Side-chain replacements in a minibinder against an HPr family protein

The target was an HPr family phosphocarrier protein from Planctomycetia. Its binding site was mostly helical, with a hydrophobic patch bordered by polar and charged side chains.

Target sequence: MVSGDAYQEDEVPGQVKGGDMARRSETRKVTVAHAPGLHARPCLAIVNTVRRFQSEVTICNGDKVANAAEILEIMSLGVPQGTEVTLHAKGPDALEAIDTLEKLFVDNFGFES

Starting binder, 71 residues: SDEDEEIIDIIISSIEKLIERAAKGRDVEEEFDLILELFDQLIEDADNEKVKEALQELKDVFIDIFRRLKQ

In silico complex, binder last:
């Protein structure tokens, strides 16, 4: 089901025009730096973050795919510390959603320890 | 608190989805195990003893509901 086409990306910083903003698709690789991996609290943070956006977001770990709005799906990915996962966002605010999610991973899900 | 309410809402939503899937005859053993793991991690992570007790009580209620669904 995944398209294998490596086609050029229409990427123009600061200028997004055309009638397909609602169908923007963004992909980003992030690393789970949290010591226990994607445990309950990181998963909660991801779900709460995704729910603020109109875009659909999925998280991929190899062949496993999770809807990022579904906490049990994220937990079932079995992502340990140090694992790189791929984020896919599709929708009218896909870029903002994926940027916010990337920051969440970089900021270690808001944890102070 | 607002964070506690968000956590409870997500737990309840997960339980509701499990119940709905079980009512449709789907195998929900994996979801059951994941919800138990969610409870265990949240209980371990809680600093407040009253919150820990509340989560344990909710977990016990969830287990009882699931056993009744399996009958």
């Amino acid at each position: 089901m995944v398209s294998g086409d490596a086609y050029q990306e229409d990427e123009v910083p600061g200028q997004v025009k055309g009638g397909d903003m609602a169908r923007r698709s963004e992909t980003r690789k992030v690393t789970v730096a949290h010591a226990p991996g994607l445990h309950a609290r990181p998963c909660l943070a991801i779900v709460n973050t995704v729910r603020r956006f109109q875009s659909e977001v999925t998280i991929c770990n190899g062949d496993k795919v999770a809807n990022a709005a579904e906490i049990l799906e994220i937990m079932s990915l079995g992502v340990p510390q140090g694992t790189e996962v791929t984020l896919h966002a599709k929708g009218p605010d896909a870029l903002e959603a994926i940027d916010t999610l990337e920051k969440l991973f970089v900021d270690n899900f808001g944890f102070e320890s | 608190s607002d964070e506690d309410e968000e956590i409870i809402d997500i737990i309840i939503s997960s339980i509701e989805k499990l119940i709905e899937r079980a009512a449709k005859g789907r195998d929900v053993e994996e979801e059951f195990d994941l919800i138990l793991e969610l409870f265990d991690q949240l209980i371990e992570d809680a600093d407040n003893e009253k919150v820990k007790e509340a989560l344990q009580e909710l977990k016990d209620v969830f287990i009882d509901i699931f056993r009744r669904l399996k009958q």

On the target, A40, L44, I71, L72 and M75 formed the patch, with H39, R41, N48, R51, E70 and S76 around it. The binder faced this site with its first two helices. All structures and outcomes described here were computed, and none was measured in an experiment.

Every replacement was made in the binder. Each mutant was built on and compared with the parent, meaning the best design up to that point, which at first was the starting binder.

The first mutant was E6K/L34Y. In helix 1, E6 had hydrogen-bonded to target N48, and in helix 2, L34 had rested against target L72, M75 and S76. The mutant was predicted to perform worse than the parent. It could not be placed reliably on the target, so its contacts were unknown. Tyrosine may have been too bulky, or lysine may have been repelled by nearby target R51.

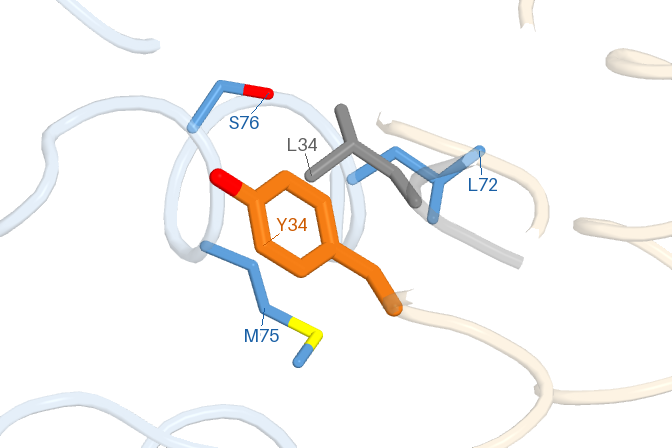
L34Y beside target L72, M75 and S76, with the old side chain gray, the new one orange and target residues blue, as in all the close-ups. In every panel, a dashed line is a polar contact in that particular model; the discussion ignores those that don't recur across predictions.

Next came I7M/L34I/L38V. I7 had touched target L44, L34 had met target L72, M75 and S76, and L38 had sat against target A40, I71 and M75. The predicted outcome was essentially no change, and the parent stayed. All three new residues kept the same partners, although binder E37 lost contact with target M75. The patch seemed to tolerate modest reshaping when the side chains remained hydrophobic.

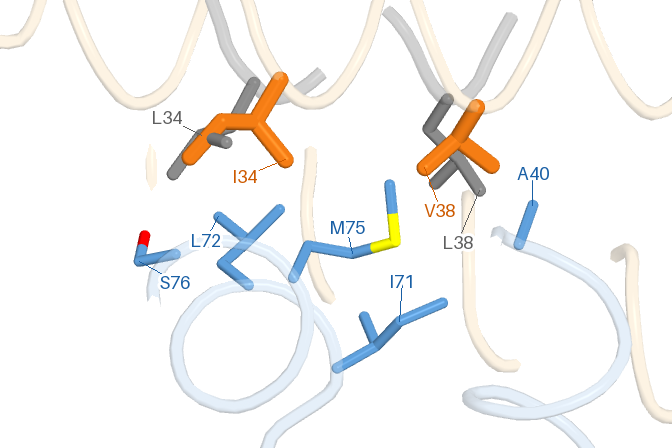
L38V and L34I with target A40, I71, L72, M75 and S76.

In I35L/D64T, the helix 2 residue I35 had leaned on target L72, while D64 in helix 3 had made no lasting target contact. Carrying this pair, the design was predicted to bind more strongly, and it became the parent. L35 still met target L72, and T64 stayed off the interface. Leucine may have fitted better or favored the helix more than isoleucine, but the contacts did not explain the gain or separate the two replacements.

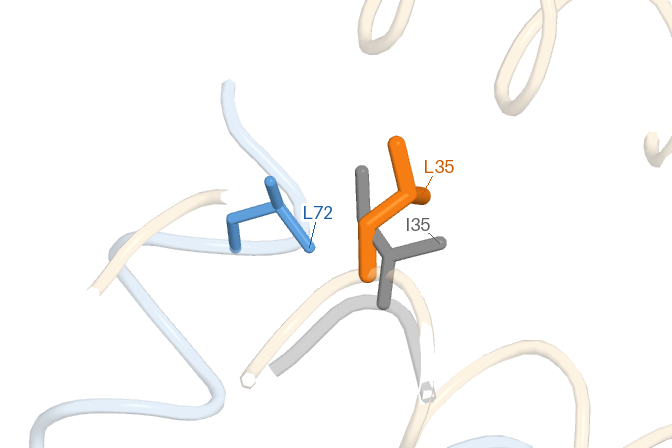
I35L beside target L72.

Q41H/D45L was then examined. Binder Q41 had lain against target H39 and A40 and hydrogen-bonded to the A40 backbone, while D45 only grazed target R41 in this parent. Predicted binding was greatly diminished, and no dependable complex emerged. Histidine may have been unable to reproduce glutamine's hydrogen bond, and leucine removed a negative charge near an arginine.

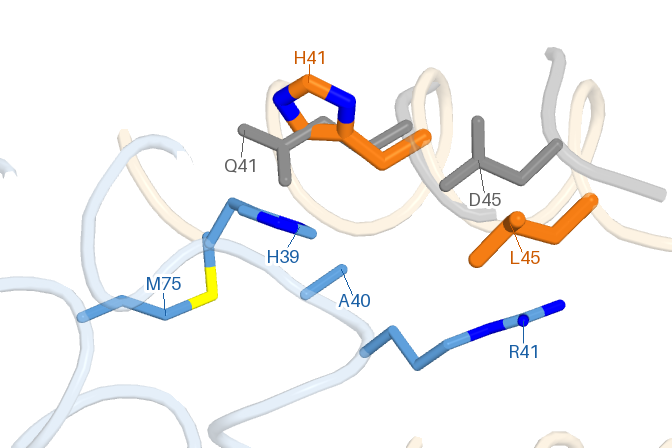
Q41H and D45L with target H39, A40, R41 and M75.

I7H/L38Y put aromatic rings in place of I7, which had touched target L44, and L38, which had covered target A40, I71 and M75. The complex was predicted to be far looser than the parent's, and its arrangement was uncertain. Position 38 had accepted the smaller valine, so tyrosine may have overfilled the space, though a polar histidine against target L44 could also have been costly.

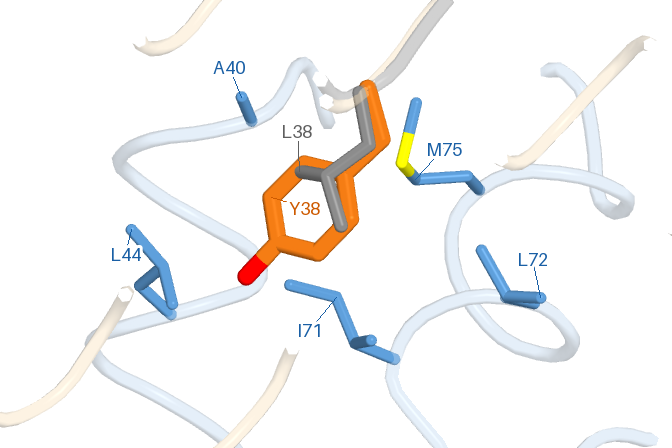
L38Y laid onto the parent's pose, with target A40, L44, I71, L72 and M75.

E6Q/L38S changed E6, which lay against target N48, and again L38, which faced target A40, I71 and M75. Predicted affinity was severely compromised, with no trustworthy binding geometry. A small, polar serine would probably have left the middle of the hydrophobic patch poorly covered, although this mutant alone could not exclude a cost from glutamine.

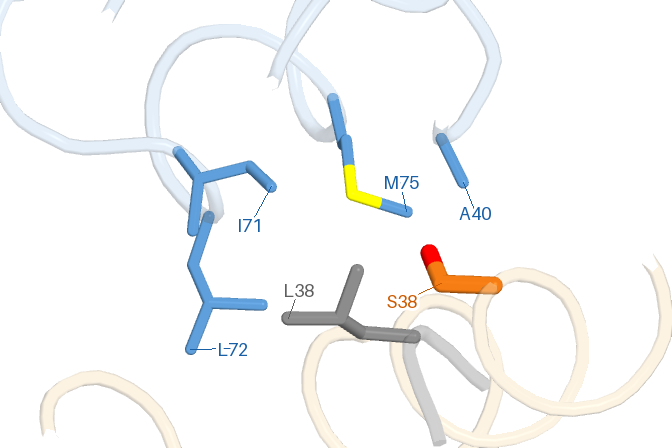
L38S with target A40, I71, L72 and M75.

E6L/K17M removed two charges from helix 1, where E6 had contacted target N48 and K17 had formed a salt bridge with target E70. The mutant was predicted to perform on par with the parent and was not kept. L6 still touched target N48, but M17 only brushed E70. Elsewhere, binder E3 and D9 gained salt bridges to target R41 and R51 respectively, and binder L34 gained contact with target M75. These gains may have offset the lost bridge.

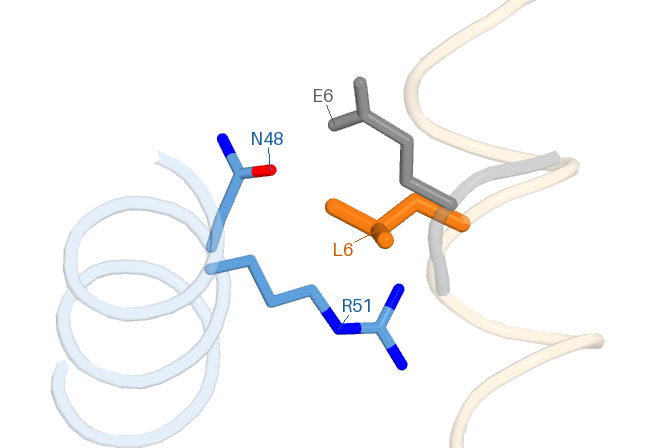
E6L beside target N48 and R51.

E6Q/D9N turned two helix 1 acids into amides. E6 had rested on target N48, and D9 had just reached target R51. The computed outcome for engagement of the target was little or no change, so the parent remained. Q6 touched target N48 only lightly, and N9 had no persistent partner. Neither charge appeared essential, which pointed to serine as the likelier cause of the loss with E6Q/L38S.

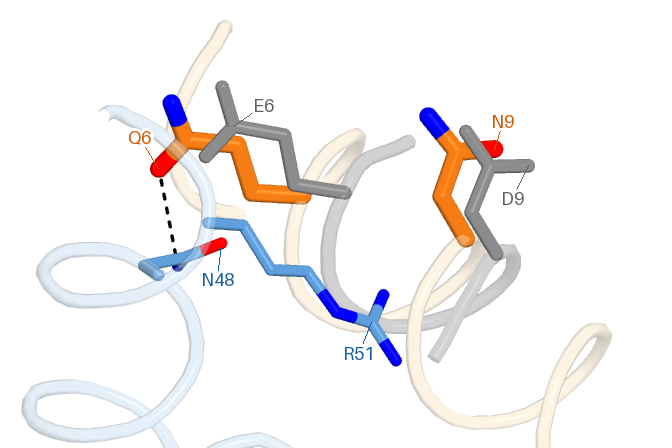
E6Q and D9N with target N48 and R51.

E31D/L35R altered two helix 2 neighbors of target L72, which E31 had skimmed and L35 had pressed against. With these replacements, the design was predicted to be a much weaker binder, and no credible pose was found. Arginine's charge would have been a poor match for a leucine surface, and the shorter aspartate, which favors helices less than glutamate, may have added to the cost.

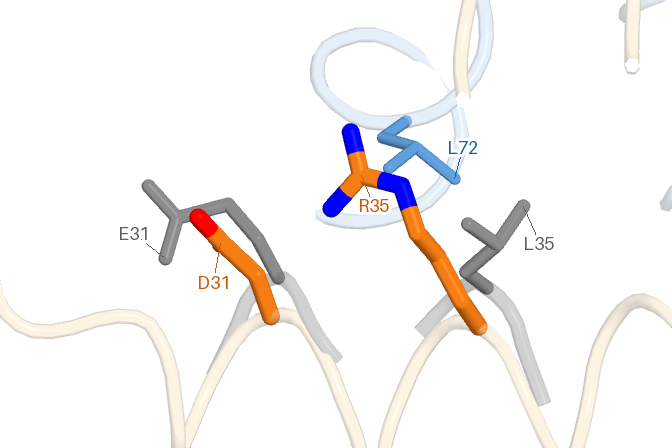
L35R and E31D laid onto the parent's pose, with target L72.

The next mutant was E3H/E31Q/E37P. Each glutamate had made only a glancing contact, E3 with target R41, E31 with target L72 and E37 with target M75. Modelled binding was sharply diminished, and the binder's placement was unresolved. Proline was the main suspect, since it lacks a backbone amide hydrogen and could have disrupted helix 2, but its effect was not isolated.

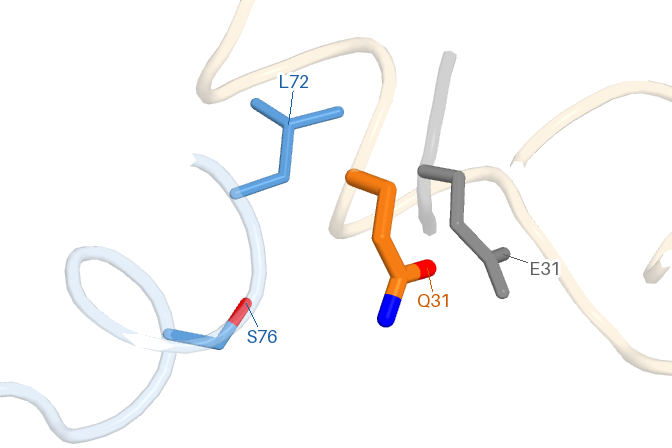
E31Q beside target L72 and S76.

I7L/E31D replaced I7, which had contacted target L44, and E31, at the fringe of target L72. The modelled complex was looser than the parent's. Both new residues kept those contacts, but binder L42 lost its contact with target L44. A small shift in packing or a less stable helix 2 could have been responsible.

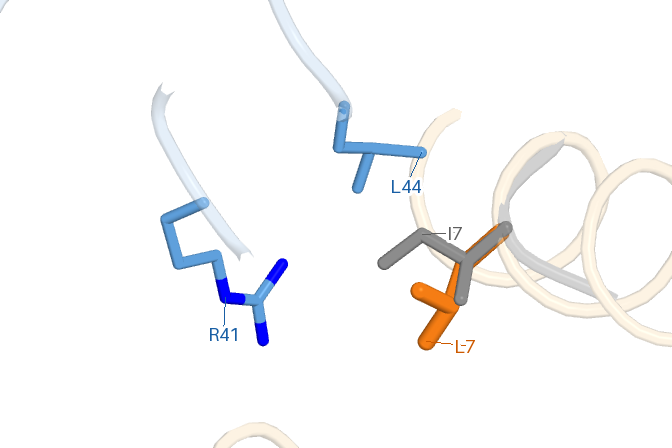
I7L beside target R41 and L44.

E31D/L42K paired the same aspartate near target L72 with a replacement of L42, a helix 2 residue that had covered target A40 and L44. Predicted affinity was badly compromised, and no reliable complex was obtained. The loss exceeded that of I7L/E31D, suggesting that lysine was unwelcome on this hydrophobic surface, close to the positive charge of target R41.

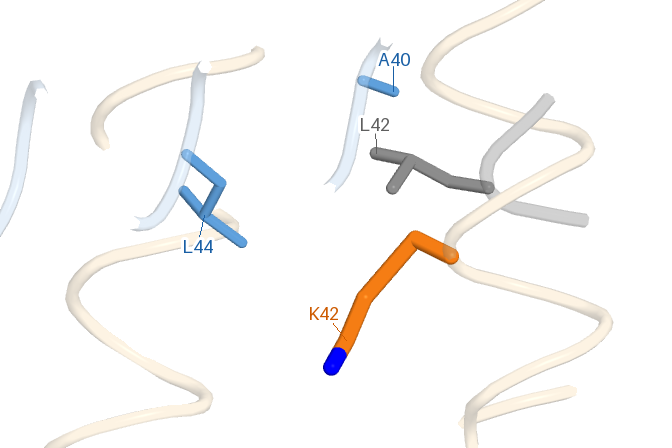
L42K beside target A40 and L44.

E6L/V51L introduced leucines at E6, which had touched target N48, and at binder V51, a helix 3 residue with no regular target contact. This mutant was predicted to perform better against the target and became the parent. L6 lay against both target N48 and R51, while binder L51 remained off the interface. Leucine may have packed well along the arginine's aliphatic stem. However, E6L had brought no net gain alongside K17M, so V51L may have contributed through the binder's fold.

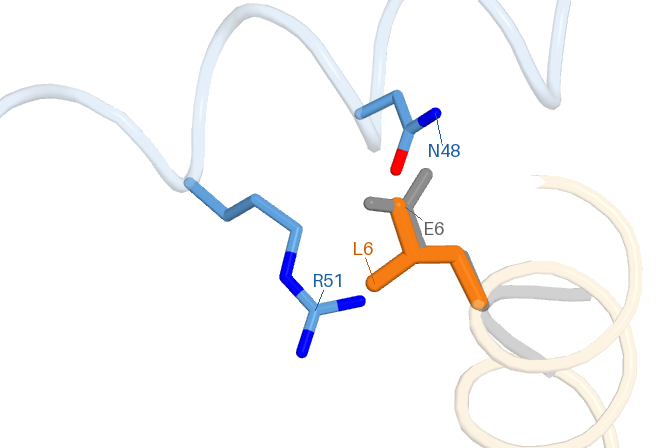
E6L with target N48 and R51.

L34N/Q41L/L42D changed three helix 2 positions. L34 had met target M75 and S76, Q41 had touched target H39 and hydrogen-bonded to the A40 backbone, and L42 had covered target A40 and L44. The predicted outcome was a large loss, with no convincing pose. Two hydrophobic side chains had become polar and a hydrogen-bonding one had become hydrophobic, and any of these mismatches could have mattered.

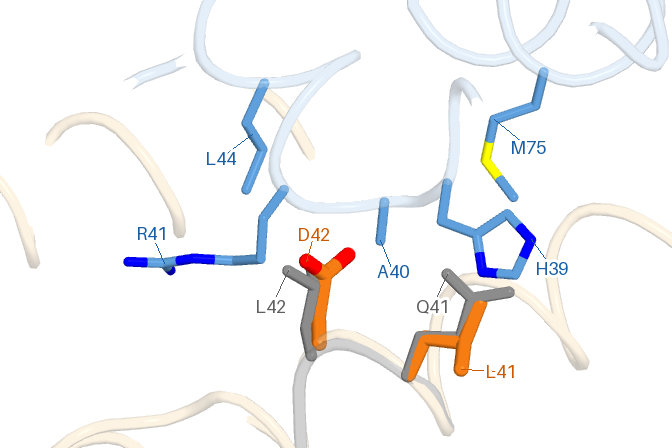
Q41L and L42D laid onto the parent's pose, with target H39, A40, R41, L44 and M75.

L6Q/L42K replaced the leucine against target N48 and R51 and the leucine against target A40 and L44. Carrying both, the design was expected to bind far more weakly, and its position on the target was uncertain. Glutamine at position 6 had been tolerated in an earlier parent, whereas both L42K mutants had fared very poorly, making lysine the more likely cause.

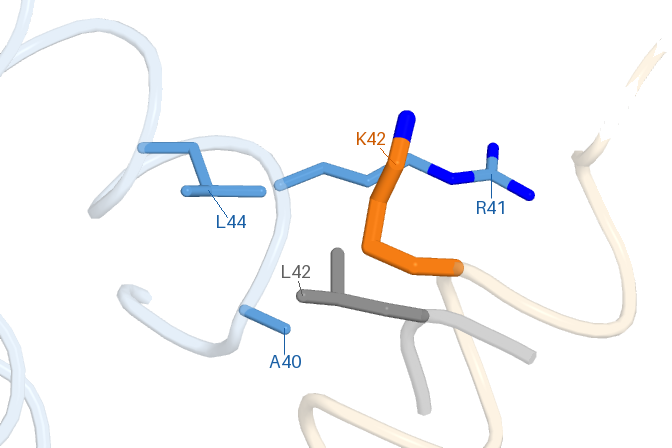
L42K with target A40, R41 and L44.

E31D/L35V shortened two side chains facing target L72, where E31 had made marginal contact and L35 a firmer one. Predicted binding was greatly diminished. Both contacts nevertheless persisted, and binder S14 gained one with target L72, so the contacts did not account for the loss. Aspartate and valine both favor helices less than the residues they replaced, and together they may have weakened helix 2.

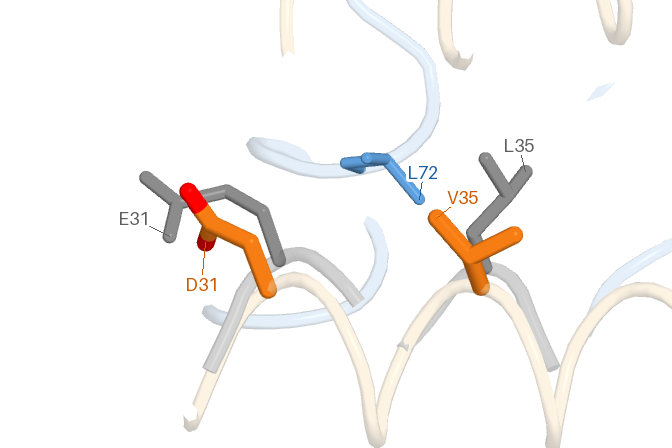
L35V and E31D beside target L72.

In L6R/Q41L, L6 had rested on target N48 and R51, and Q41 had contacted target H39 and A40, including the backbone hydrogen bond. The complex was predicted to be much looser than the parent's. R6 hardly reached its two partners, and L41 touched target A40 and R41 without the hydrogen bond. Binder L38 lost target M75, and binder L42 lost target A40 and L44. A new contact from binder S14 to target L72 and a salt bridge from binder D45 to target R41 apparently could not compensate for the disturbed hydrophobic packing.

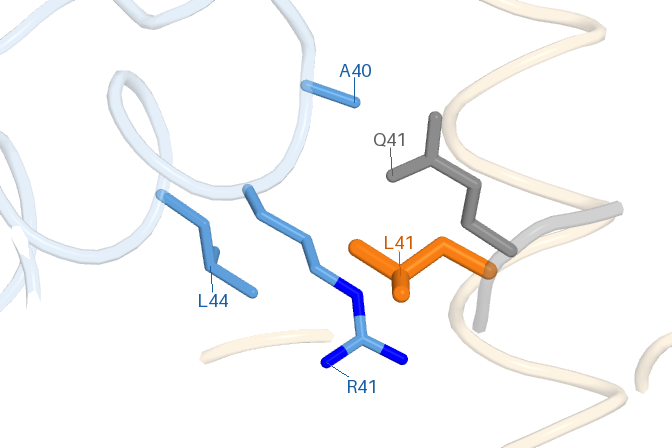
Q41L with target A40, R41 and L44, with the parent laid onto the mutant's pose.

I10T/L42F/A54I involved all three helices. I10 had touched target L44, V47 and I71, L42 had covered target A40 and L44, and A54 had made no sustained target contact. Predicted affinity improved, and this mutant became the parent. T10 kept target L44 and I71, F42 added target R41 to its partners, and I54 stayed off the interface. Binder L6 gained contact with target L44 as binder I7 lost it. The larger ring may have covered more surface while the smaller threonine made room, but no replacement could be credited alone.

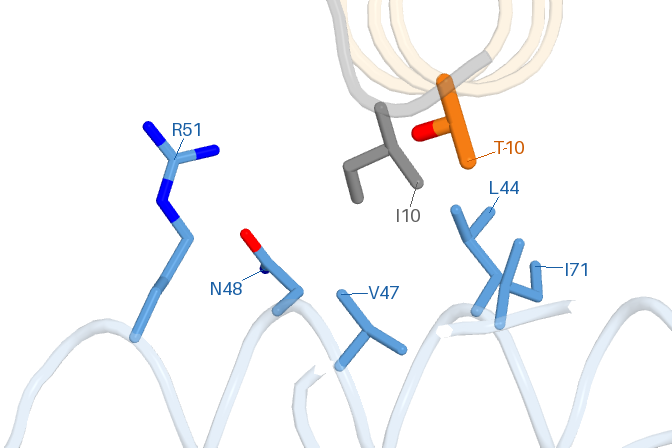
I10T with target L44, V47, N48, R51 and I71.

E37K/E57T changed E37, which had lain against target M75, and E57, a helix 3 residue with no stable target contact. The mutant was predicted to perform about as well as the parent and was not kept. K37 still touched target M75, and T57 had no steady partner. The contact at position 37 probably relied on the side chain's aliphatic portion more than its charge.

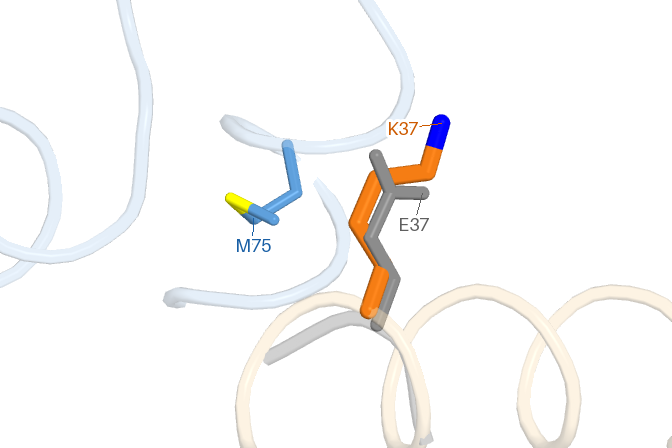
E37K beside target M75.

The best design overall was therefore the I10T/L42F/A54I mutant, which also inherited I35L/D64T and E6L/V51L. It was predicted to bind far better than the starting binder, and its interface was modelled with confidence.

Final binder: SDEDELIIDTIISSIEKLIERAAKGRDVEEEFDLLLELFDQFIEDADNEKLKEILQELKDVFITIFRRLKQ

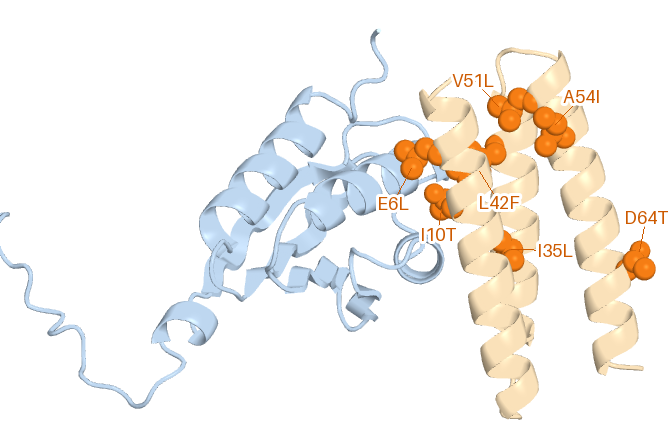
The whole final complex, with the target pale blue, the binder pale orange and side chains that differ from the start as orange spheres.

For this target, the predictions favored a hydrophobic face on binder helix 2. Leucine or isoleucine at position 34 and leucine at 35 covered the area around target L72. Leucine or valine suited position 38, against target A40, I71 and M75, and phenylalanine at 42 reached target A40, R41 and L44 in the best design. Beside them, binder Q41 hydrogen-bonded to the target A40 backbone, and every mutant that replaced it fared much worse, though always with other changes.

On helix 1, the favored design placed L6 against target L44 and N48, and T10 against target L44 and I71. At the rim, binder E3 and K17 formed salt bridges with target R41 and E70 respectively, and binder D45 touched target R41. Several peripheral charges, at binder positions 6, 9, 17 and 37, appeared negotiable.

The predictions disfavored mutants with polar or charged residues at binder positions 34, 35, 38 or 42, tyrosine at 34 or 38, or a positive charge at 6. They also went against aspartate at 31, valine at 35 and proline within helix 2. Because replacements always came in groups, these preferences remained inferences, but together they pointed to well-fitted hydrophobic side chains on an intact helix, with the glutamine hydrogen bond preserved.